# Nanobody edits against a Thiotrichales response regulator

The surface covered by the starting nanobody combined the target's N-terminal tail, several nearby loop residues and the helix at its C-terminal end. The target was a two-component system response regulator from Thiotrichales, possibly a single domain of it. All structures and binding changes described here came from computational prediction, and none was measured in the lab.

Target sequence: MPDSLRFVIADDESHIRNLLEIMVSSIGYEVVGLAEDGKQALQMYTDLQPDVLLLDINMPNMSGVDVLHEVITMNPSAIVIMLTSLNSLDIVRQCLGGGAKQYILKDNSIDNMRTILEEAILKNITAELL

Starting nanobody (VHH): QVQLQESGGGLVQAGGSLRLSCAASGNTSRIKASGWYRQAPGKEREFVAGILGAGSAEYADSVKGRFTISRDNAKNTVYLQMNSLKPEDTAVYYCAVLLRLGAGSSGSKTYWGQGTQVTVSS

Co-folded model of the target and the binder:
Amino acid sequence: MPDSLRFVIADDESHIRNLLEIMVSSIGYEVVGLAEDGKQALQMYTDLQPDVLLLDINMPNMSGVDVLHEVITMNPSAIVIMLTSLNSLDIVRQCLGGGAKQYILKDNSIDNMRTILEEAILKNITAELL
Amino acid sequence: QVQLQESGGGLVQAGGSLRLSCAASGNTSRIKASGWYRQAPGKEREFVAGILGAGSAEYADSVKGRFTISRDNAKNTVYLQMNSLKPEDTAVYYCAVLLRLGAGSSGSKTYWGQGTQVTVSS
């Protein structure tokens, strides 16, 4: 059986973490960590070495932007997908320039979030085959 | 470690079909993704098709609608069904897998098969 991709989900709202955990699991991938703030997110990334980090921008103790910078510094090939609201899109464009691979609007339908996530994973993982 | 064995190549007339197989052995439970690449004489190796563990597949534009990648998990085998073959599909076809280097690690390495020749005559 092929390997299951491993995810860490970082968002300070428990409802969002639970929703995303269900979505990732329904695709057939594994959630190995749920972080509620930026310091936990960075620690879990280091300790658990996930294939994908889903990363909220607005978190206590360490912002998602700062977590992104640290993760990309450690692993320039990291697959980080930003979680954002509509009023954060300018910051998201900055994150994409800083190494994030994609973003997901938290207000999207679950079907749209799944589509965006699956396409981002497919593109970035198949590029690693090269 | 993983070992890959391609088969199914050969000579076929334009418009014909071939099915390539790539049987994997070894640490097959660590395969994150599998794919097919090809290399024609004097050209760079190019992506043909890839498939993830969850089943999502991607294709190069030049083969979309003609080629299908699939996987048989019981046999640890990835297939490339090639239909409507053209002389420009002539190449050595390589199976590749992206293998996780260690349990609980995000590090990966690509392993390649030896290649199988596909020749499409006009």
């Amino acid at each position: 059986m092929p390997d299951s991709l491993r995810f860490v989900i970082a968002d300070d709202e428990s409802h969002i973490r639970n929703l995303l955990e269900i979505m990732v699991s329904s695709i057939g991938y594994e959630v190995v960590g749920l972080a509620e703030d930026g310091k936990q997110a960075l620690q879990m990334y280091t300790d658990l070495q996930p294939d994908v980090l889903l990363l909220d921008i607005n978190m206590p103790n360490m912002s998602g932007v700062d977590v992104l910078h640290e993760v990309i510094t450690m692993n320039p090939s990291a697959i980080v997908i930003m979680l954002t609201s509509l009023n954060s899109l300018d910051i998201v464009r900055q994150c994409l320039g800083g190494g994030a691979k994609q973003y997901i609007l938290k207000d999207n339908s679950i079907d749209n979030m799944r589509t965006i996530l699956e396409e981002a994973i497919l593109k970035n993982i198949t590029a690693e085959l090269l | 470690q993983v070992q890959l064995q391609e088969s199914g190549g050969g000579l076929v007339q334009a418009g014909g079909s071939l099915r390539l197989s790539c049987a994997a052995s070894g640490n097959t439970s660590r395969i994150k993704a599998s794919g097919w690449y090809r290399q024609a004489p004097g050209k760079e190796r190019e992506f043909v098709a890839g498939i993830l563990g969850a089943g999502s597949a991607e294709y190069a534009d030049s083969v979309k609608g003609r080629f299908t990648i699939s996987r048989d998990n019981a046999k640890n085998t990835v297939y490339l069904q090639m239909n409507s073959l053209k002389p420009e599909d002539t190449a050595v076809y390589y199976c590749a897998v992206l293998l996780r280097l260690g349990a609980g690690s995000s590090g990966s390495k690509t392993y390649w098969g030896q290649g199988t020749q596909v020749t499409v005559s006009s």

Numbering runs sequentially along each chain and follows no antibody scheme. In the starting model, the binder's Lys32 and Arg100 formed salt bridges with an acidic patch made by target Asp3 and Asp51. Binder Leu52, Leu98 and Tyr37 lay against the C-terminal stretch from target Ile121 to Leu130. Each mutant was built on and compared with the reference, meaning the best design up to that point.

## G104R

The binder's Gly104, in CDR3, only grazed target Arg6, Leu48 and Gln49. G104R was predicted to make the binder neither tighter nor looser, and the reference was unchanged. Arginine remained just as marginal to those residues, which suggested that the position had room for a long side chain but offered it no partner.

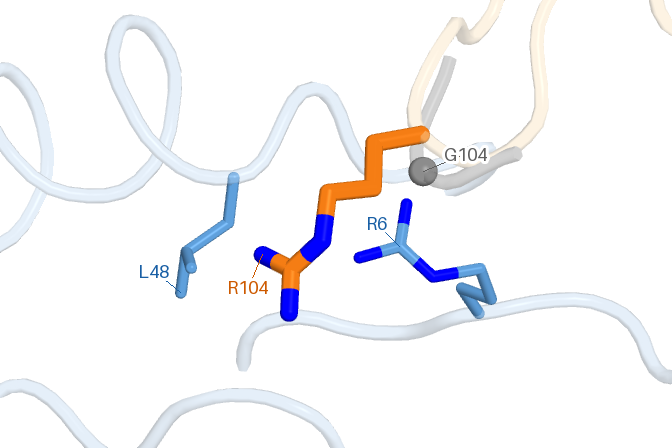
G104R beside target Arg6 and Leu48, with the old side chain in gray, the new one in orange and target residues in blue. In every panel, a dashed line is a polar contact in that particular model; the text follows the consensus of the predictions, so the two can differ.

## G104E

This mutant gave the same peripheral Gly104 a negative charge. Under G104E, the modelled interaction with the target was essentially unaffected, and the edit was not kept. Glutamate could in principle have paired with target Arg6, but no salt bridge formed. Charge of either sign seemed to matter little here.

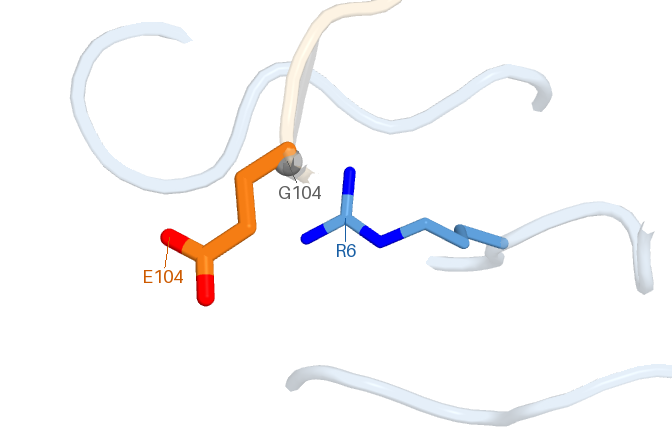
G104E shown with target Arg6.

## A54I

Ala54, in the binder's CDR2, rested against Tyr29 in a target loop. With A54I, predicted affinity increased, and this mutant became the reference. Isoleucine kept the Tyr29 contact and also reached target Gly28, while the binder's framework Trp112 settled against target Leu130. The larger hydrophobic side chain probably covered the aromatic residue's surroundings better than a methyl group had.

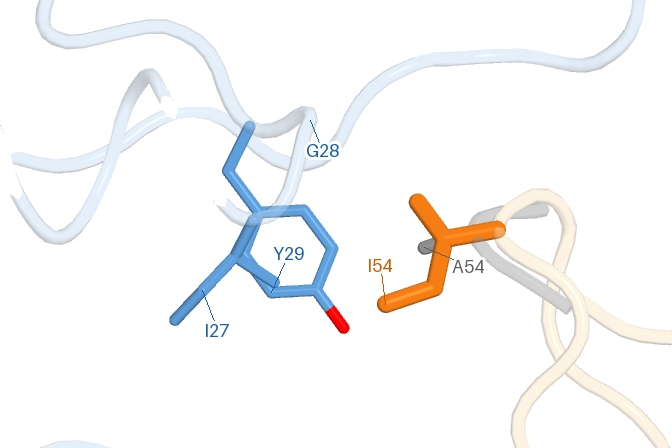
A54I shown with target Ile27, Gly28 and Tyr29.

## G104R + S105T

Both CDR3 residues sat at the fringe of the interface, with Gly104 as before and Ser105 skimming target Arg6, Gln49 and Asp51. The pair appeared favorable to predicted binding, and both edits entered the reference.

Thr105 leaned on target Gln49, a contact that binder Ser106 gave up. Arg104 lay near target Arg6, a pairing of like charges that was unlikely to help. Since G104R alone had made no difference earlier, the gain plausibly came from threonine or from the combination, but S105T was never tested alone.

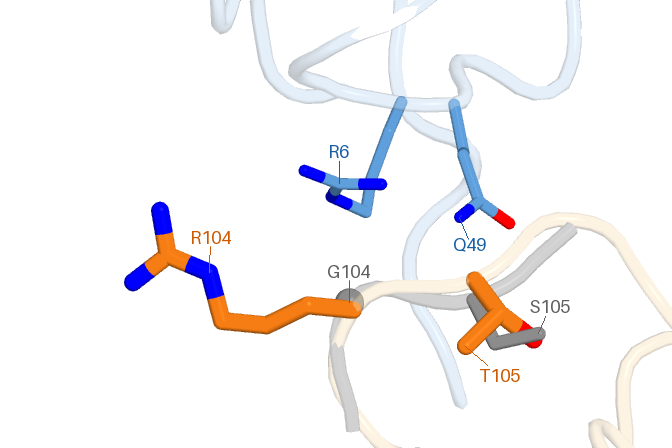
G104R + S105T shown with target Arg6 and Gln49.

## R30K

The binder's Arg30, in CDR1, made only glancing contact with target Asp3. When R30K was tried, binding dropped sharply according to the model, so arginine stayed. Lysine kept both the positive charge and the faint contact, leaving the loss unexplained by the interface. Arginine may have supported the loop's shape in a way that lysine could not.

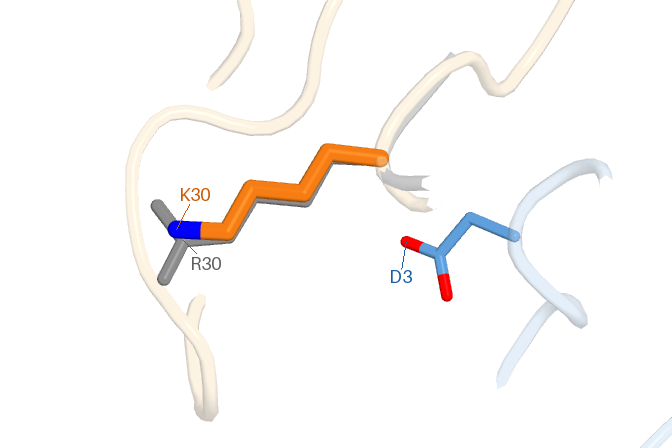
R30K shown with target Asp3.

## G53V + E58D

In CDR2, Gly53 brushed target Pro2, while Glu58 lay against target Leu122 and hydrogen-bonded to Thr126. Once G53V + E58D was made, the computed interaction was undermined, and neither edit was adopted. Val53 made only light contact with Pro2 and Asp3. Asp58 still met Leu122 but lost the hydrogen bond, presumably because it was shorter. This mutant alone could not show which edit was responsible.

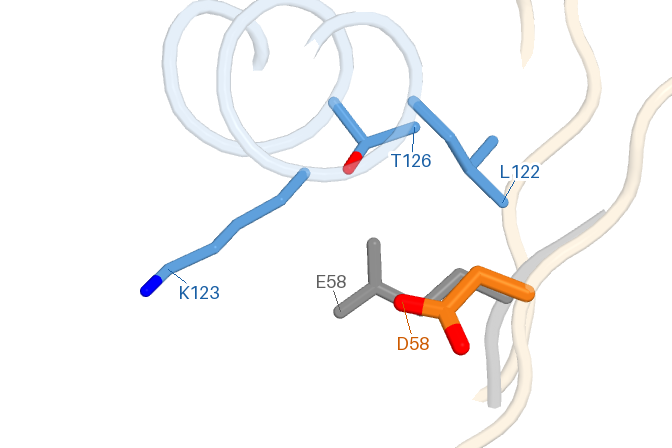
E58D shown with target Leu122, Lys123 and Thr126.

## S56N

The binder's Ser56, also in CDR2, sat against Leu122 on the target's C-terminal helix. S56N left the binder about as tight as the reference in the prediction and was not carried forward. Asparagine made the same contact, so a somewhat larger polar side chain apparently served equally well.

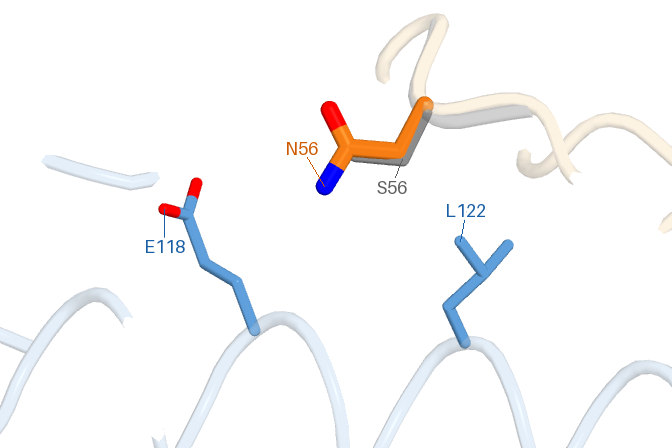
S56N shown with target Glu118 and Leu122.

## T110W

Thr110, in the binder's CDR3, touched target Leu129 and hydrogen-bonded to its backbone. Under T110W, the interaction was predicted to be strongly disfavored, and the reference stood.

Tryptophan contacted target Ile125 and Leu129 but gave up the hydrogen bond, and contacts shifted along the helix. Binder Tyr37, Leu52 and Ser56 lost their packing against Leu130, Ile125 and Leu122, respectively. New contacts linked binder Phe47 to Thr126, Leu98 to Ile125 and Ser56 to Glu118. The bulky ring probably disturbed the fit at a helix end, where exposed backbone groups suit a small hydroxyl-bearing partner.

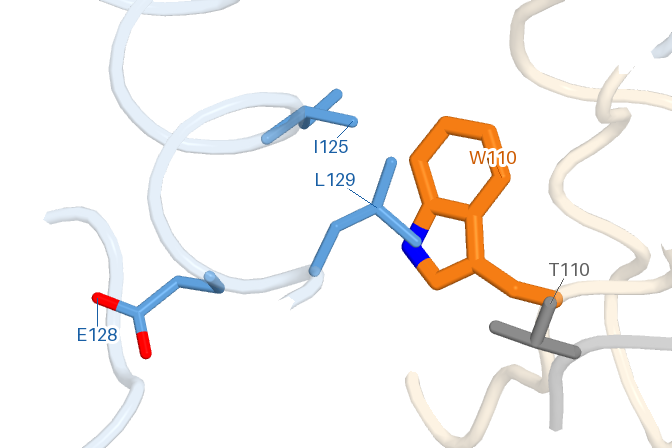
T110W shown with target Ile125, Glu128 and Leu129.

## E58D

Here the binder's Glu58, which contacted target Leu122 and hydrogen-bonded to Thr126, was shortened on its own. With E58D, expected affinity stayed put, and glutamate was retained. Aspartate again kept Leu122 and lost the bond to Thr126, while binder Thr105 gained a hydrogen bond to target Gln49. The Thr126 bond therefore looked dispensable, pointing to Val53, alone or in combination, as the likely problem in G53V + E58D.

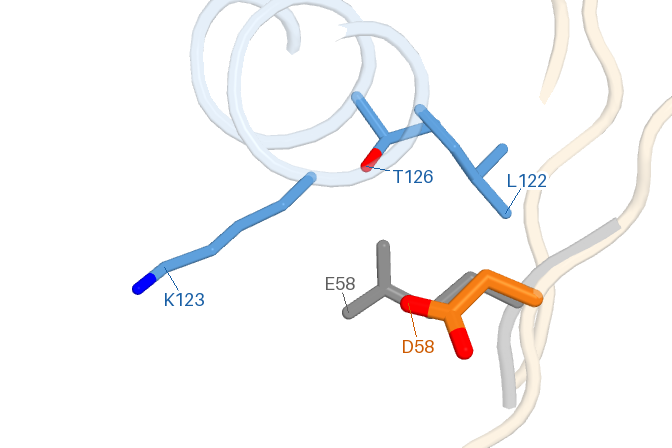
E58D shown with target Leu122, Lys123 and Thr126.

## I31K + S56G

In the reference, CDR1's Ile31 was only just in contact with target Asp3, and CDR2's Ser56 rested on Leu122. Together, the edits seemed highly unfavorable to modelled binding, and both were discarded.

Lys31 formed a backbone-to-backbone hydrogen bond with Asp3, but no salt bridge, and Gly56 nearly lost touch with Leu122. Elsewhere, binder Tyr37 hydrogen-bonded to the Thr126 backbone and Thr105 to Gln49, while Ile54 met target Ser4. These additions did not rescue the mutant. Losing the Leu122 contact or a hydrophobic support within CDR1 could each have hurt, but the edits were not separated.

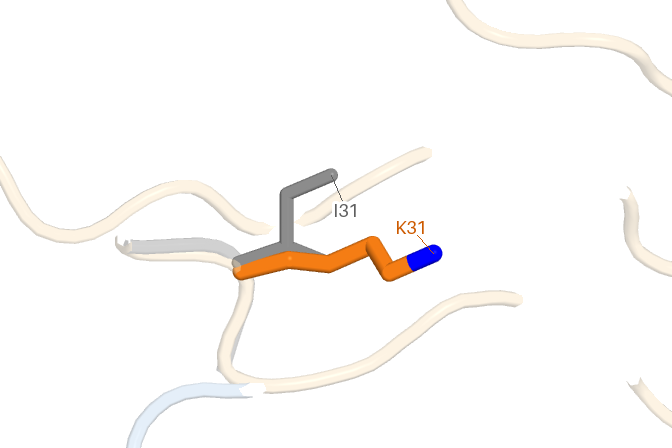
I31K, with no target residue close enough to be drawn.

## S34T

The binder's Ser34, in CDR1, lay at the limit of contact with target Leu129. Predicted binding held steady when S34T was tried, so the reference did not change. Threonine engaged Leu129 no more closely, suggesting that its extra methyl group found little to cover. The hydrogen bond from binder Thr105 to target Gln49 reappeared without evident benefit.

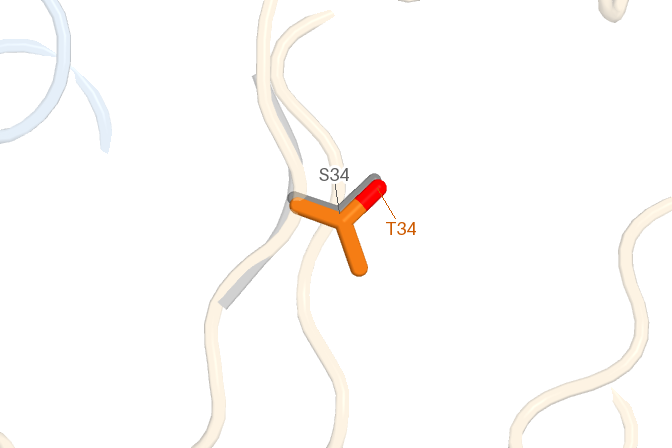
S34T, with no target residue near enough to be shown.

## G53W

This edit put the largest side chain on the binder's Gly53, which had only brushed target Pro2. Once G53W was made, the modelled interaction was severely undermined, and the mutant was dropped. Tryptophan did settle against Pro2, so the contacts alone did not explain the loss. Its bulk may have strained CDR2 or crowded the target's N-terminal tail.

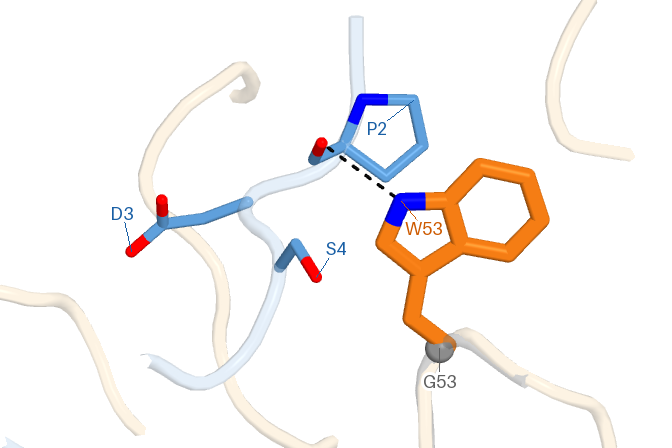
G53W shown with target Pro2, Asp3 and Ser4.

## I54G

This edit removed the side chain of the binder's Ile54, which lay against target Tyr29. I54G was predicted to make the binder much looser, and isoleucine stayed. Glycine merely skimmed target Ile27 and Tyr29, and binder Trp112 lost its contact with Leu130. A new hydrogen bond from binder Ser56 to target Glu118 did not compensate. Together with A54I, this supported the inference that position 54 benefited from hydrophobic bulk.

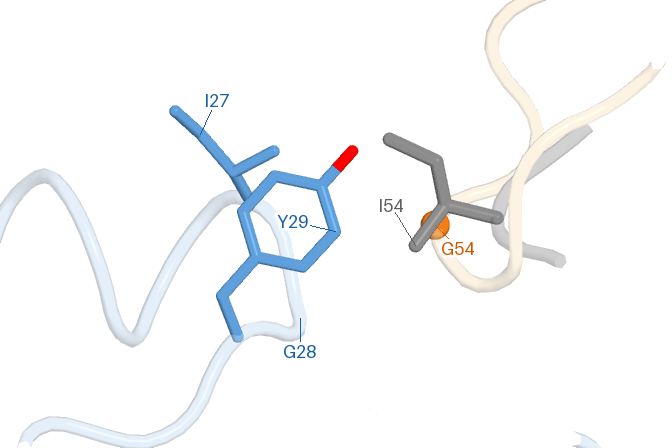
I54G shown with target Ile27, Gly28 and Tyr29.

## A57T

Ala57, in the binder's CDR2, had only slight contact with target Leu122. Under A57T, the computed interaction was disfavored, and alanine was kept. Threonine came no closer, while binder Leu52 lost its packing against Ile121 and Ser56 against Leu122. The branched side chain may have nudged its neighbors away from the helix.

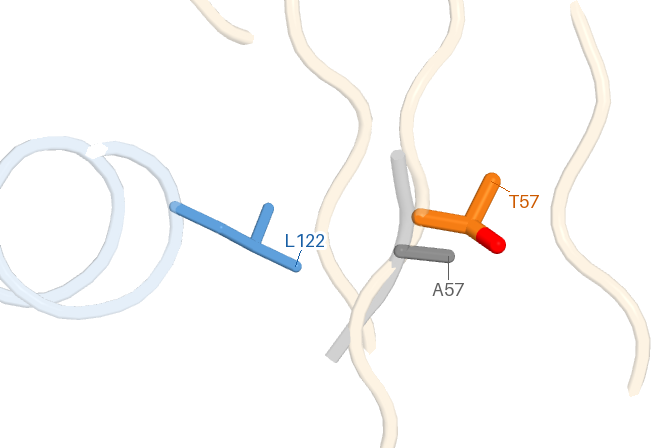
A57T shown with target Leu122.

## G53P

The binder's Gly53, still only lightly touching target Pro2, was replaced by proline. With G53P, affinity was predicted to increase, and the mutant became the reference. Pro53 only grazed Pro2 and Asp3, much as valine had, while binder Ala33 regained its starting contact with target Leu129. Direct contact thus explained little. Proline's ring may have held CDR2 in a suitable shape, which neither valine nor tryptophan could enforce.

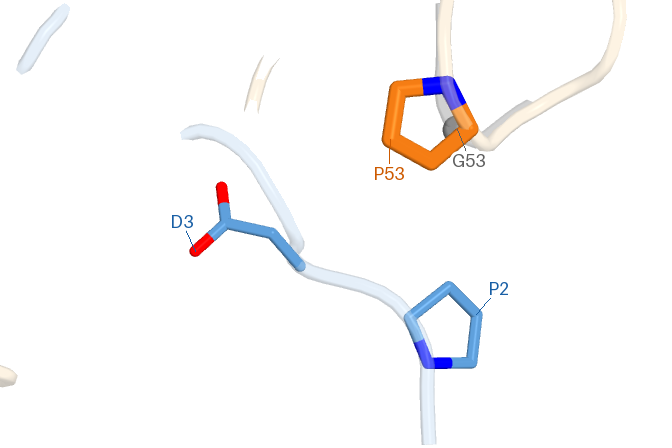
G53P shown with target Pro2 and Asp3.

## The resulting design

The best design overall carried G53P + A54I + G104R + S105T. It was predicted to bind far better than the starting nanobody, with a confidently modelled interface.

Final sequence: QVQLQESGGGLVQAGGSLRLSCAASGNTSRIKASGWYRQAPGKEREFVAGILPIGSAEYADSVKGRFTISRDNAKNTVYLQMNSLKPEDTAVYYCAVLLRLGARTSGSKTYWGQGTQVTVSS

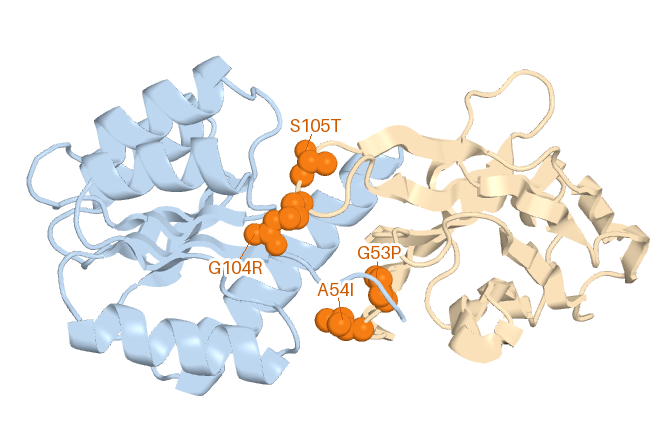
The whole final complex, with the target in pale blue, the binder in pale orange and side chains differing from the start as orange spheres.

## What the predictions favored on this target

The predictions favored hydrophobic cover for the target's C-terminal stretch: binder Leu52 on Leu122 and Ile125, with Ala33, Tyr37, Leu98 and Trp112 around Leu129 and Leu130. Small, polar Thr110 hydrogen-bonded to the backbone of Glu128 and Leu129. At the acidic patch, Lys32 and Arg100 supplied positive charge and Ser29 bonded backbone to backbone with Asp3, although these residues were never varied.

CDR2 did best with rigid proline at 53, a sizeable hydrophobic side chain at 54 against target Tyr29, a small polar residue at 56 and alanine at 57. Thr105 beside target Gln49 was favored in the company of Arg104. Positions 34 and 58 tolerated conservative swaps, and 104 tolerated either charge.

The predictions argued against tryptophan at 53 or 110, glycine at 54, threonine at 57 and lysine at 30. They also disfavored I31K + S56G and G53V + E58D, and valine was the likelier liability in the latter. Added contacts did not guarantee better predicted binding, and residues that hardly met the target could still matter greatly.